# Reshaping an antibody against a bacterial NifU-like domain protein

A leucine on one strand of the target, a bacterial NifU-like domain protein, lies where loops from both chains of an antibody Fv meet. Around it are further strands, helices and loops bearing aspartate and cysteine.

Target sequence: MYSKQVMEHFTRPRNVGYIDNPSVAIQYGDPTCGDCLLVFLLIEEDVIRDMKYKVLGCAAAIATASITSEMAIGRTLEQAMELTEKEVAVALGGLPPQKMHCSNLAVGALKAALRVYLAGDNPPDAVVSARGRASNHPPESDC

Starting antibody: VH: QITLKESGPTLVKPTQTLTLTCTVSGFSYTVSTDHWIRQPPGKALEWLGVISNSGNTAYNAAFMSRLTITKDNSKNQVVLTMNNMDPVDTATYYCARTDWRIFQLAYWGQGTLVTVSS VL: DIQMTQSPSSLSASVGDRVTITCKASQDIYRRLAWYQQKPGKAPKLLIYDVNSRATGVPDRFSGSGYGTDFTFTISSLQPEDIATYFCQQYGPGTSTFGQGTKLEIK

Co-folded model of the target and the binder:
């Protein structure tokens, strides 16, 4: 069912973790009722130097977060904002139709983190709760 | 340093309602979740439920008919209400809070023993 | 509803021994597994989260491995202060289940 690339990123996910003193940290989704993703970015001179994440979700959510982190590191903020769900799915060798929303979770979380960073609302010891459960991209469970 | 402390009655009669309050001191993160867990003497931990900072809840199905968790962010308090107590509900009750960076229960109260007997 | 089954329920080992405790989930929980240590009269303490990540201040003799439904917790060289009951925990959106615990004693 899953591609070789999905299985690789699912079983050996890259960049799992958190960053101490990140440039921005967000929670995408609500962990009481649906898939949830924490994203931590380290940004220097408008380049993503590092991305770490934690996923509360299924195999497809893990795989998409993993490859999204690899695709995002080294990009400028402008380039990262242009990253699409389709590009992530293609990089994974495709996703089953019923799992396409998982690429929305990872890409949506990355873009939400970038928007928070650019708006300047990212205090050092706080995580900003980002809109994920109220969007037109419903989580795997409604909240 | 975050500190959690459970308070409330230590002795409750059968059929009464238990109300426990968890008071959280120290820095509070907007994305942390608060949990209630109990442990009957000499037995395993039993997860009761969770409340997010925005007030969304989820409960263990075995207890959800008798259980309510509420939160007062202005007082940094998380309240457990459990109806129709029975002697089998005798346990140490813990509140715990996740570390926002790891989604896991890094901060626990000391616990409070609640005995249910006539 | 997800069940977590630990083995063994109790064990005795000597200082310096390698100790292994297993935890089996009734369904695939991917990497959503944590391990806790509880000493008598104390609250549980988080040791391992996400299968194999150590919490802050946890000695590197404690480790975890596994994926899916079968998980292992290891103490590489048992110390006297490691006498405790150990619990695994699954966690998902709005749900959590603890294993029944493993009581570890020193010979």
């Amino acid at each position: 069912m899953y591609s070789k690339q999905v299985m690789e990123h699912f079983t050996r996910p890259r960049n799992v973790g958190y960053i101490d003193n990140p440039s921005v940290a967000i929670q995408y989704g609500d962990p009481t009722c649906g898939d949830c993703l924490l994203v931590f970015l380290l940004i220097e001179e408008d380049v993503i130097r590092d991305m770490k994440y934690k996923v509360l979700g299924c195999a497809a959510a893990i795989a998409t977060a993993s490859i999204t982190s690899e695709m995002a590191i080294g990009r400028t903020l402008e380039q990262a904002m242009e990253l699409t769900e389709k590009e992530v799915a293609v990089a994974l060798g495709g996703l089953p139709p019923q799992k396409m929303h998982c690429s929305n979770l990872a890409v949506g979380a990355l873009k939400a983190a970038l928007r928070v960073y650019l708006a300047g609302d990212n205090p050092p010891d706080a995580v900003v709760s980002a809109r994920g459960r109220a969007s037109n991209h419903p989580p795997e469970s409604d909240c | 340093q975050i500190t959690l402390k459970e308070s409330g009655p230590t002795l409750v009669k059968p059929t009464q309602t238990l109300t426990l309050t968890c008071t959280v001191s120290g820095f509070s993160y907007t994305v942390s979740t608060d949990h209630w867990i109990r442990q009957p003497p000499g037995k395993a931990l039993e997860w009761l439920g969770v409340i997010s900072n925005s007030g969304n809840t989820a409960y263990n199905a075995a207890f959800m008919s008798r259980l309510t968790i509420t939160k007062d962010n202005s007082k940094n308090q998380v309240v457990l209400t459990m109806n129709n107590m029975d002697p089998v509900d005798t346990a140490t009750y813990y509140c715990a809070r996740t570390d926002w960076r790891i989604f896991q229960l890094a901060y626990w109260g000391q616990g409070t023993l609640v005995t249910v007997s006539s | 509803d997800i069940q977590m089954t630990q083995s063994p329920s109790s064990l005795s080992a000597s200082v310096g021994d390698r100790v292994t405790i297993t935890c089996k989930a009734s369904q695939d929980i991917y990497r959503r597994l944590a391990w806790y240590q509880q000493k008598p009269g104390k609250a549980p303490k988080l040791l391992i989260y996400d299968v194999n990540s150590r919490a802050t201040g946890v000695p590197d003799r404690f480790s975890g491995s596994g994926y899916g439904t079968d998980f292992t917790f290891t103490i590489s060289s048992l110390q006297p202060e490691d006498i405790a009951t150990y619990f695994c925990q699954q966690y998902g959106p709005g749900t959590s289940t603890f294993g029944q615990g493993t009581k570890l004693e020193i010979k």

That leucine is target L56. Numbering runs sequentially along each chain, without an antibody numbering scheme. All structures and binding effects here come from computation, not measurement. Each design is built on, and compared with, the best so far, called the incumbent.

## Heavy-chain S52Y

What happens when tyrosine replaces this CDR-H2 serine?

Predicted affinity falls sharply. The serine only grazes target D30 and T32, and with tyrosine the antibody cannot be placed reliably. The ring may be too large for the space beside this target loop.

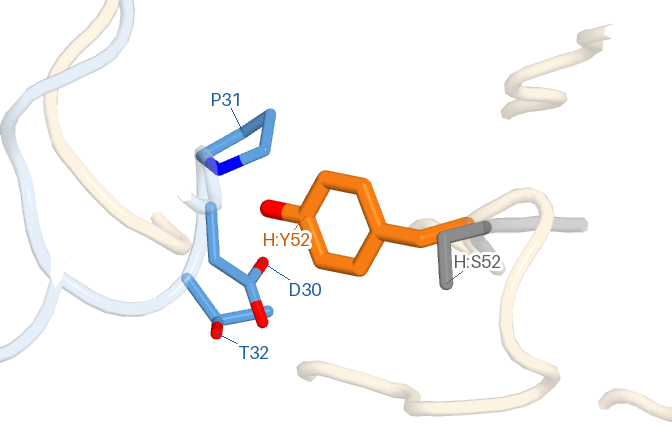
Heavy-chain S52Y, with the old side chain gray, the new one orange, and target D30, P31 and T32 blue. The close-ups each come from a single predicted structure, whose polar contacts are dashed; a bond that most other predictions lack is treated as absent in the text.

## Light-chain P93A

How does alanine compare with proline in CDR-L3?

It comes out far behind in the prediction. Proline rests against target G34 and L56, whereas alanine reaches only G34. Losing the nonpolar contact with the leucine, and perhaps proline's stiffening of the loop, could explain the drop.

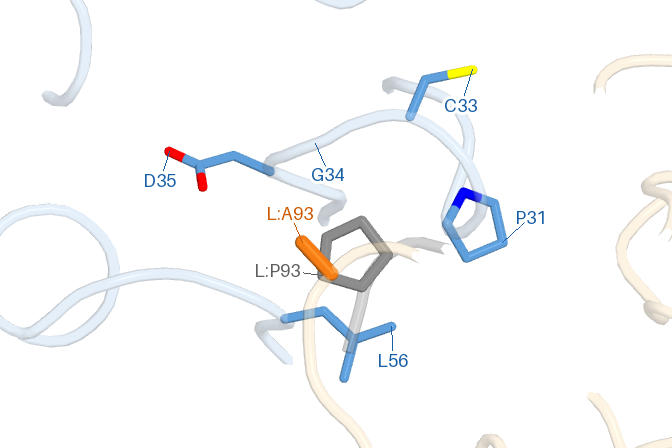
Light-chain P93A near target G34, D35 and L56.

## Light-chain D50Y/G94R

What do tyrosine in CDR-L2 and arginine in CDR-L3 do together?

The predicted effect is strongly negative. In the incumbent, light-chain D50 forms a salt bridge with target K54, and light-chain G94 hydrogen-bonds backbone to backbone with target P31 and T32. Either interaction could be disrupted, but no dependable structure emerges and the replacements cannot be judged separately.

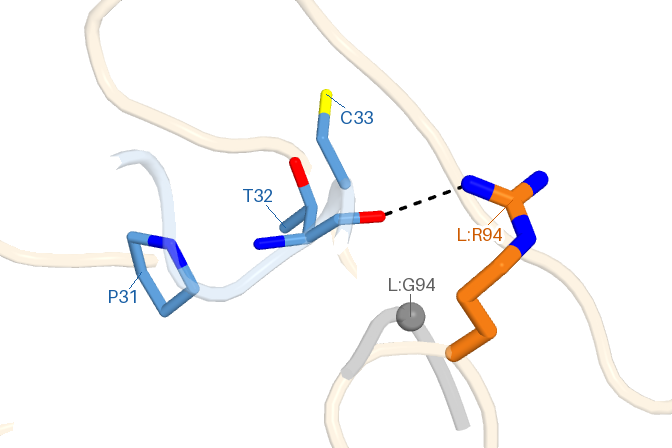
Light-chain G94R beside target P31, T32 and C33.

## Heavy-chain S54L and light-chain R32Y

What follows from leucine in CDR-H2 and tyrosine in CDR-L1?

Predicted affinity rises, and this design becomes the incumbent. The leucine lies against target D30, which serine hardly reached. The tyrosine keeps arginine's hydrogen bond to the backbone of target G57, adds one to that of V55, and packs along V55, L56 and G57. Both replacements seem to fit more closely, so neither can take sole credit.

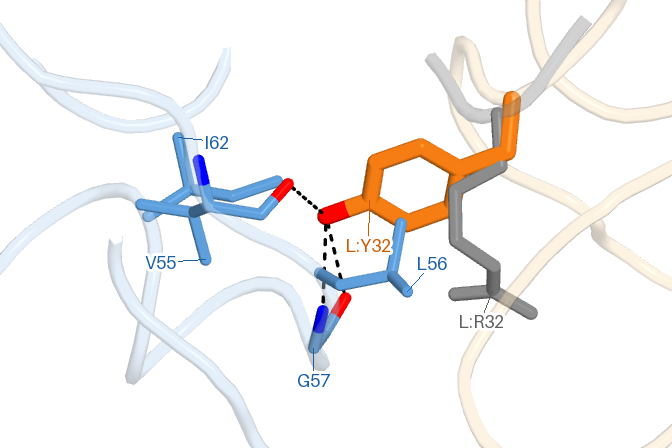
Light-chain R32Y with target V55, L56, G57 and I62.

## Heavy-chain V31H and light-chain P93K

How does histidine in CDR-H1 fare alongside lysine in CDR-L3?

This design is a poorer predicted binder. Histidine touches target D125, A126 and V127 but gives up valine's contact with Q27 and its backbone hydrogen bond to D125. Lysine loses target L56 and only skims G34, while neighbouring light-chain G94 loses its bond to target P31. Removing the proline may again be costly, though histidine could contribute.

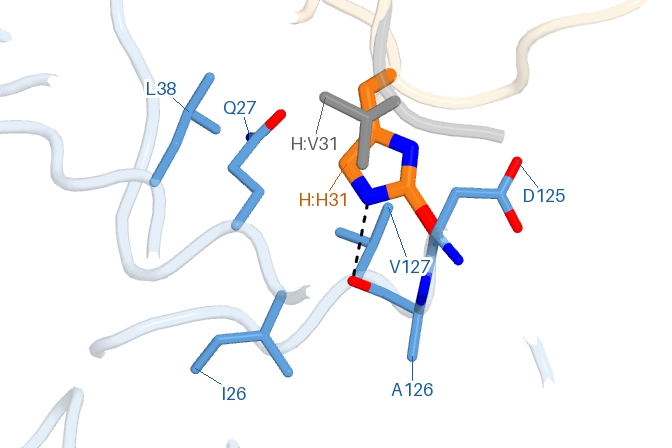
Heavy-chain V31H among target Q27, D125, A126 and V127.

## Heavy-chain N56Q

What does lengthening this CDR-H2 amide by one carbon do?

Predicted affinity falls. Asparagine both touches target D30 and hydrogen-bonds to it, while glutamine keeps the contact without the bond. The longer side chain probably carries its amide out of position.

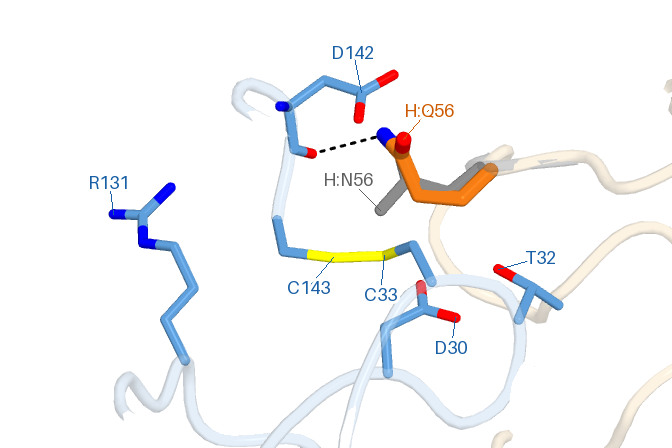
Heavy-chain N56Q near target D30, T32 and C143.

## Light-chain G92L

What if this CDR-L3 glycine becomes leucine?

The design lands far behind in the prediction. Glycine brushes target P31 and L56, and leucine finds no lasting contact despite its size. The loop may need glycine's compactness or backbone freedom.

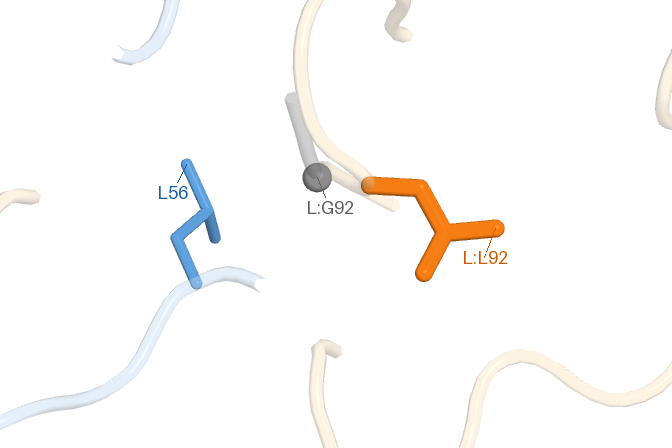
Light-chain G92L beside target L56.

## Heavy-chain S52H and light-chain Y32V

What comes of histidine in CDR-H2 with valine in CDR-L1?

The result is a much poorer predicted binder, with no trustworthy placement on the target. In the incumbent, heavy-chain S52 hydrogen-bonds to target D30, and light-chain Y32 to the backbone of target V55 and G57. Valine's side chain cannot make such bonds, and histidine may crowd the serine's site, so either could be responsible.

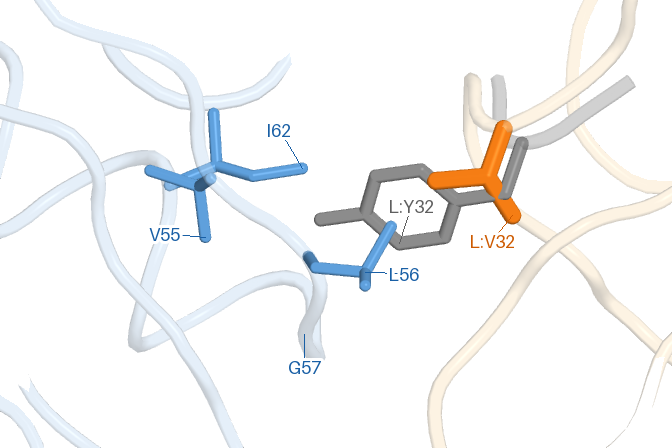
Light-chain Y32V with target V55, L56, G57 and I62.

## Heavy-chain N56D

How does an acid compare with the similarly shaped amide in CDR-H2?

Predicted affinity drops steeply. The hydrogen bond to target D30 gives way to two negative charges close together. A new salt bridge with target R131 apparently cannot compensate. Taken with the glutamine result, this suggests that the position needs a precisely placed hydrogen-bond donor.

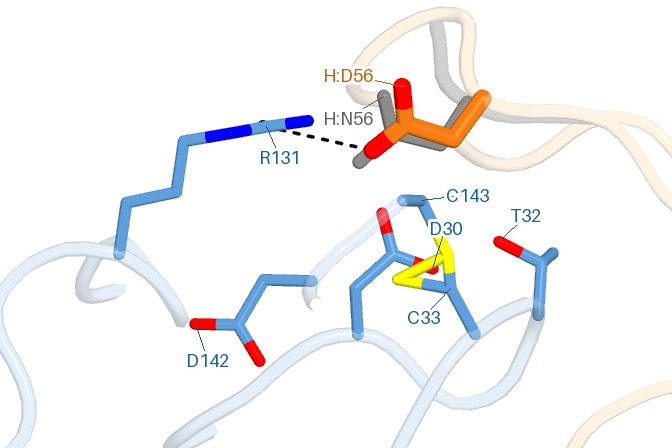
Heavy-chain N56D near target D30, R131 and C143.

## Light-chain G92N

What does a polar asparagine do in place of the CDR-L3 glycine?

Its predicted effect is strongly negative. The faint contacts with target P31 and L56 vanish, and nothing stable replaces them. Since polar and nonpolar side chains fare alike, the likely issue is space or loop shape, which the contacts alone do not settle.

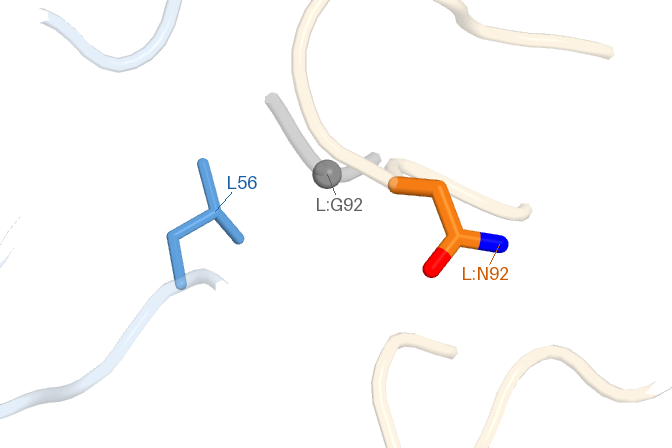
Light-chain G92N beside target L56.

## Heavy-chain I51V

What happens when this CDR-H2 isoleucine is trimmed to valine?

Predicted affinity is about unchanged, and the incumbent stays. Both residues merely graze target T32, so the missing carbon seems to matter little at the interface.

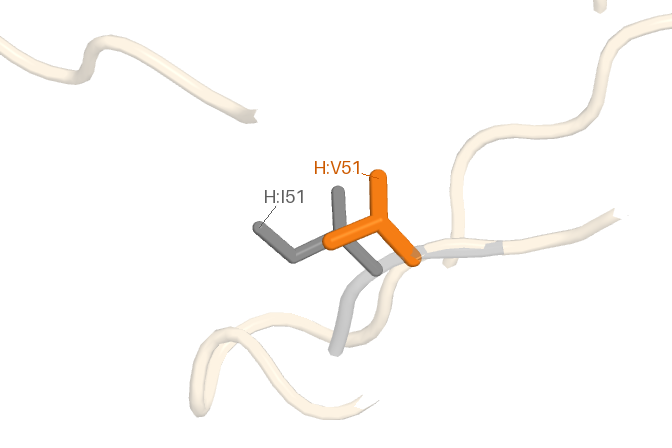
Heavy-chain I51V, with no target residue near enough to draw.

## Heavy-chain V31I

What happens when this CDR-H1 valine grows to isoleucine?

The design comes out ahead in the prediction and becomes the incumbent. Isoleucine retains the contact with target Q27 and the backbone hydrogen bond to D125, and now also packs against A25, I26, D125 and A126. Heavy-chain T30 gains a bond to the backbone of target D125, and heavy-chain W100 reaches target P22. The extra carbon plausibly fills space against these target strands while preserving valine's branched shape.

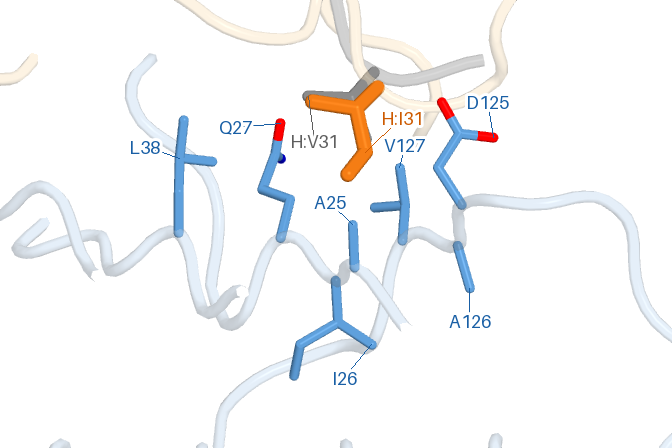
Heavy-chain V31I among target A25, I26, Q27, D125 and A126.

## Heavy-chain R101V

How does valine fare in place of this CDR-H3 arginine?

It makes a far poorer predicted binder. Arginine lies against target Y18 and D20, forming a salt bridge with D20 and a hydrogen bond to its backbone. Short, uncharged valine keeps only the Y18 contact, and the lost polar interactions are the likely cost.

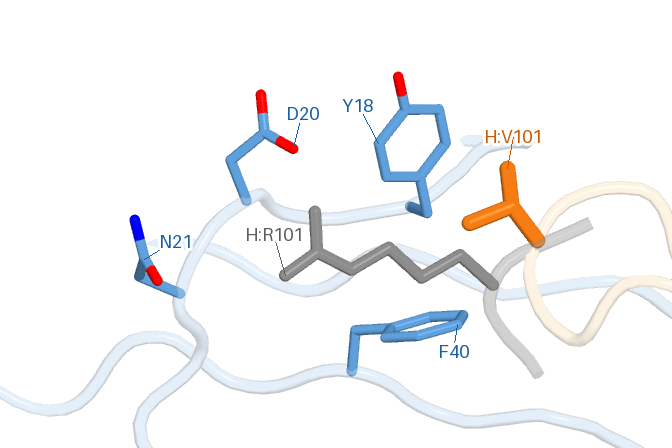
Heavy-chain R101V with target Y18, D20, N21 and F40.

## Heavy-chain R101E and light-chain Y49T

What results from reversing that charge while a framework tyrosine becomes threonine?

Predicted affinity falls a long way. Glutamate loses target D20, which would tend to repel it, and scarcely meets Y18 and K54. Threonine loses the tyrosine's slight contact with the same two residues, and heavy-chain T30 loses its hydrogen bonds to target D125. Losing arginine is a plausible cause, but the framework replacement's share is unknown.

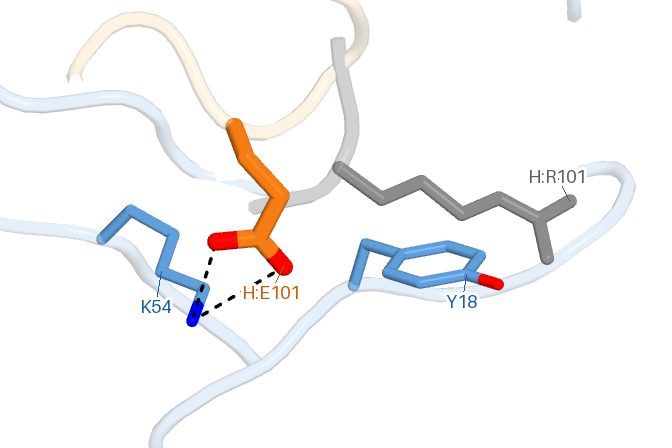
Heavy-chain R101E near target Y18 and K54, with the old binder laid onto the new pose.

## Heavy-chain Y29R and light-chain Y30W

What do arginine in CDR-H1 and tryptophan in CDR-L1 do together?

The predicted effect is roughly neutral, so neither is kept. Arginine adds a salt bridge to the existing contact with target D125. Tryptophan trades target F10 and C58 for A59, while light-chain Y32 and Y91 lose their packing against target L56. Gains and losses may cancel.

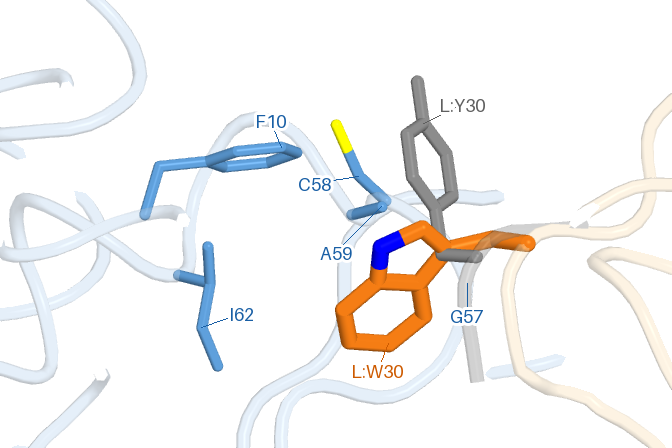
Light-chain Y30W near target F10, C58 and A59.

## Heavy-chain I102L

How does leucine compare with its isomer in CDR-H3?

The two come out about level in the prediction, and isoleucine stays. Contact moves from target Y18 to K54, and heavy-chain F103 picks up target V55. One packing arrangement seems to serve as well as the other.

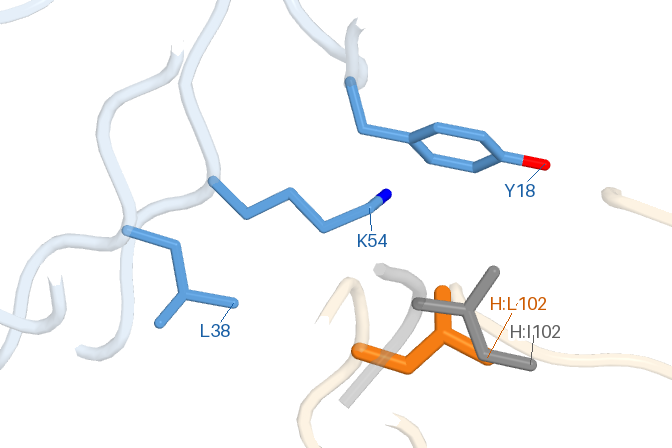
Heavy-chain I102L with target Y18, L38 and K54.

## Heavy-chain R101W

What if the CDR-H3 arginine becomes tryptophan?

The predicted effect is heavily negative. Tryptophan contacts target Y18 and K54, and its backbone hydrogen-bonds to K54, but the links to D20 disappear. The antibody also shifts, costing heavy-chain T30 bonds to target D125. Bulk apparently cannot substitute for the charge pairing that valine and glutamate also lack.

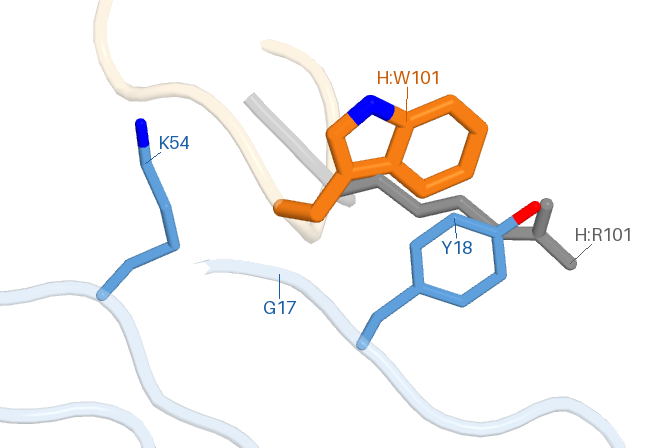
Heavy-chain R101W near target G17, Y18 and K54, with the old binder laid onto the new pose.

## Heavy-chain V31I/S54L and light-chain R32Y

Which design is best overall?

The one carrying these three replacements is a far better predicted binder than the starting antibody, and its interface is modelled with confidence.

Final antibody: VH: QITLKESGPTLVKPTQTLTLTCTVSGFSYTISTDHWIRQPPGKALEWLGVISNLGNTAYNAAFMSRLTITKDNSKNQVVLTMNNMDPVDTATYYCARTDWRIFQLAYWGQGTLVTVSS VL: DIQMTQSPSSLSASVGDRVTITCKASQDIYRYLAWYQQKPGKAPKLLIYDVNSRATGVPDRFSGSGYGTDFTFTISSLQPEDIATYFCQQYGPGTSTFGQGTKLEIK

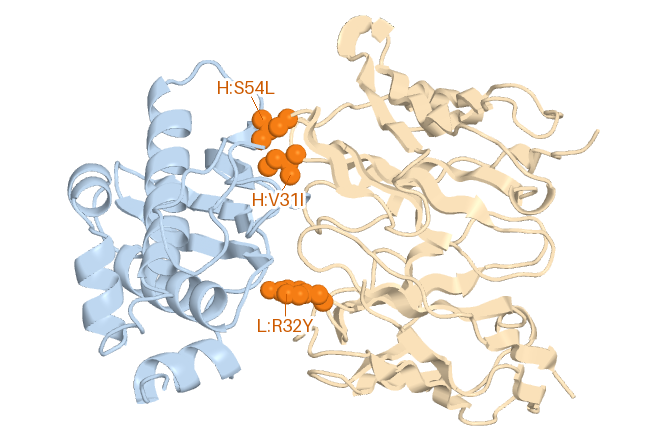
The whole final complex, with the target pale blue, the binder pale orange, and heavy-chain V31I/S54L and light-chain R32Y as orange spheres.

## What does this target want from a binder?

The predictions favor well-matched partners for the target's aspartates. Target D20 pairs with the long, positive side chain of heavy-chain R101. Target D30 takes short hydrogen-bond donors, heavy-chain S52 and N56, and target D125 bonds with heavy-chain T30. The charges are reversed at target K54, which pairs with light-chain D50.

They also favor close packing on the target's strands: branched heavy-chain I31 against target A25 to Q27, and light-chain P93 against target L56. Aromatic, hydrogen-bonding light-chain Y32 and nonpolar heavy-chain L54 are favored as a pair. Heavy-chain W100 and F103 add broad aromatic contacts, though neither is tested by replacement.

Conservative replacements at heavy-chain I51 and I102 appear tolerated. The predictions argue against rings at heavy-chain position 52, an acid or longer amide at heavy-chain position 56, and giving up heavy-chain R101 or light-chain G92 or P93, even though that glycine hardly meets the target.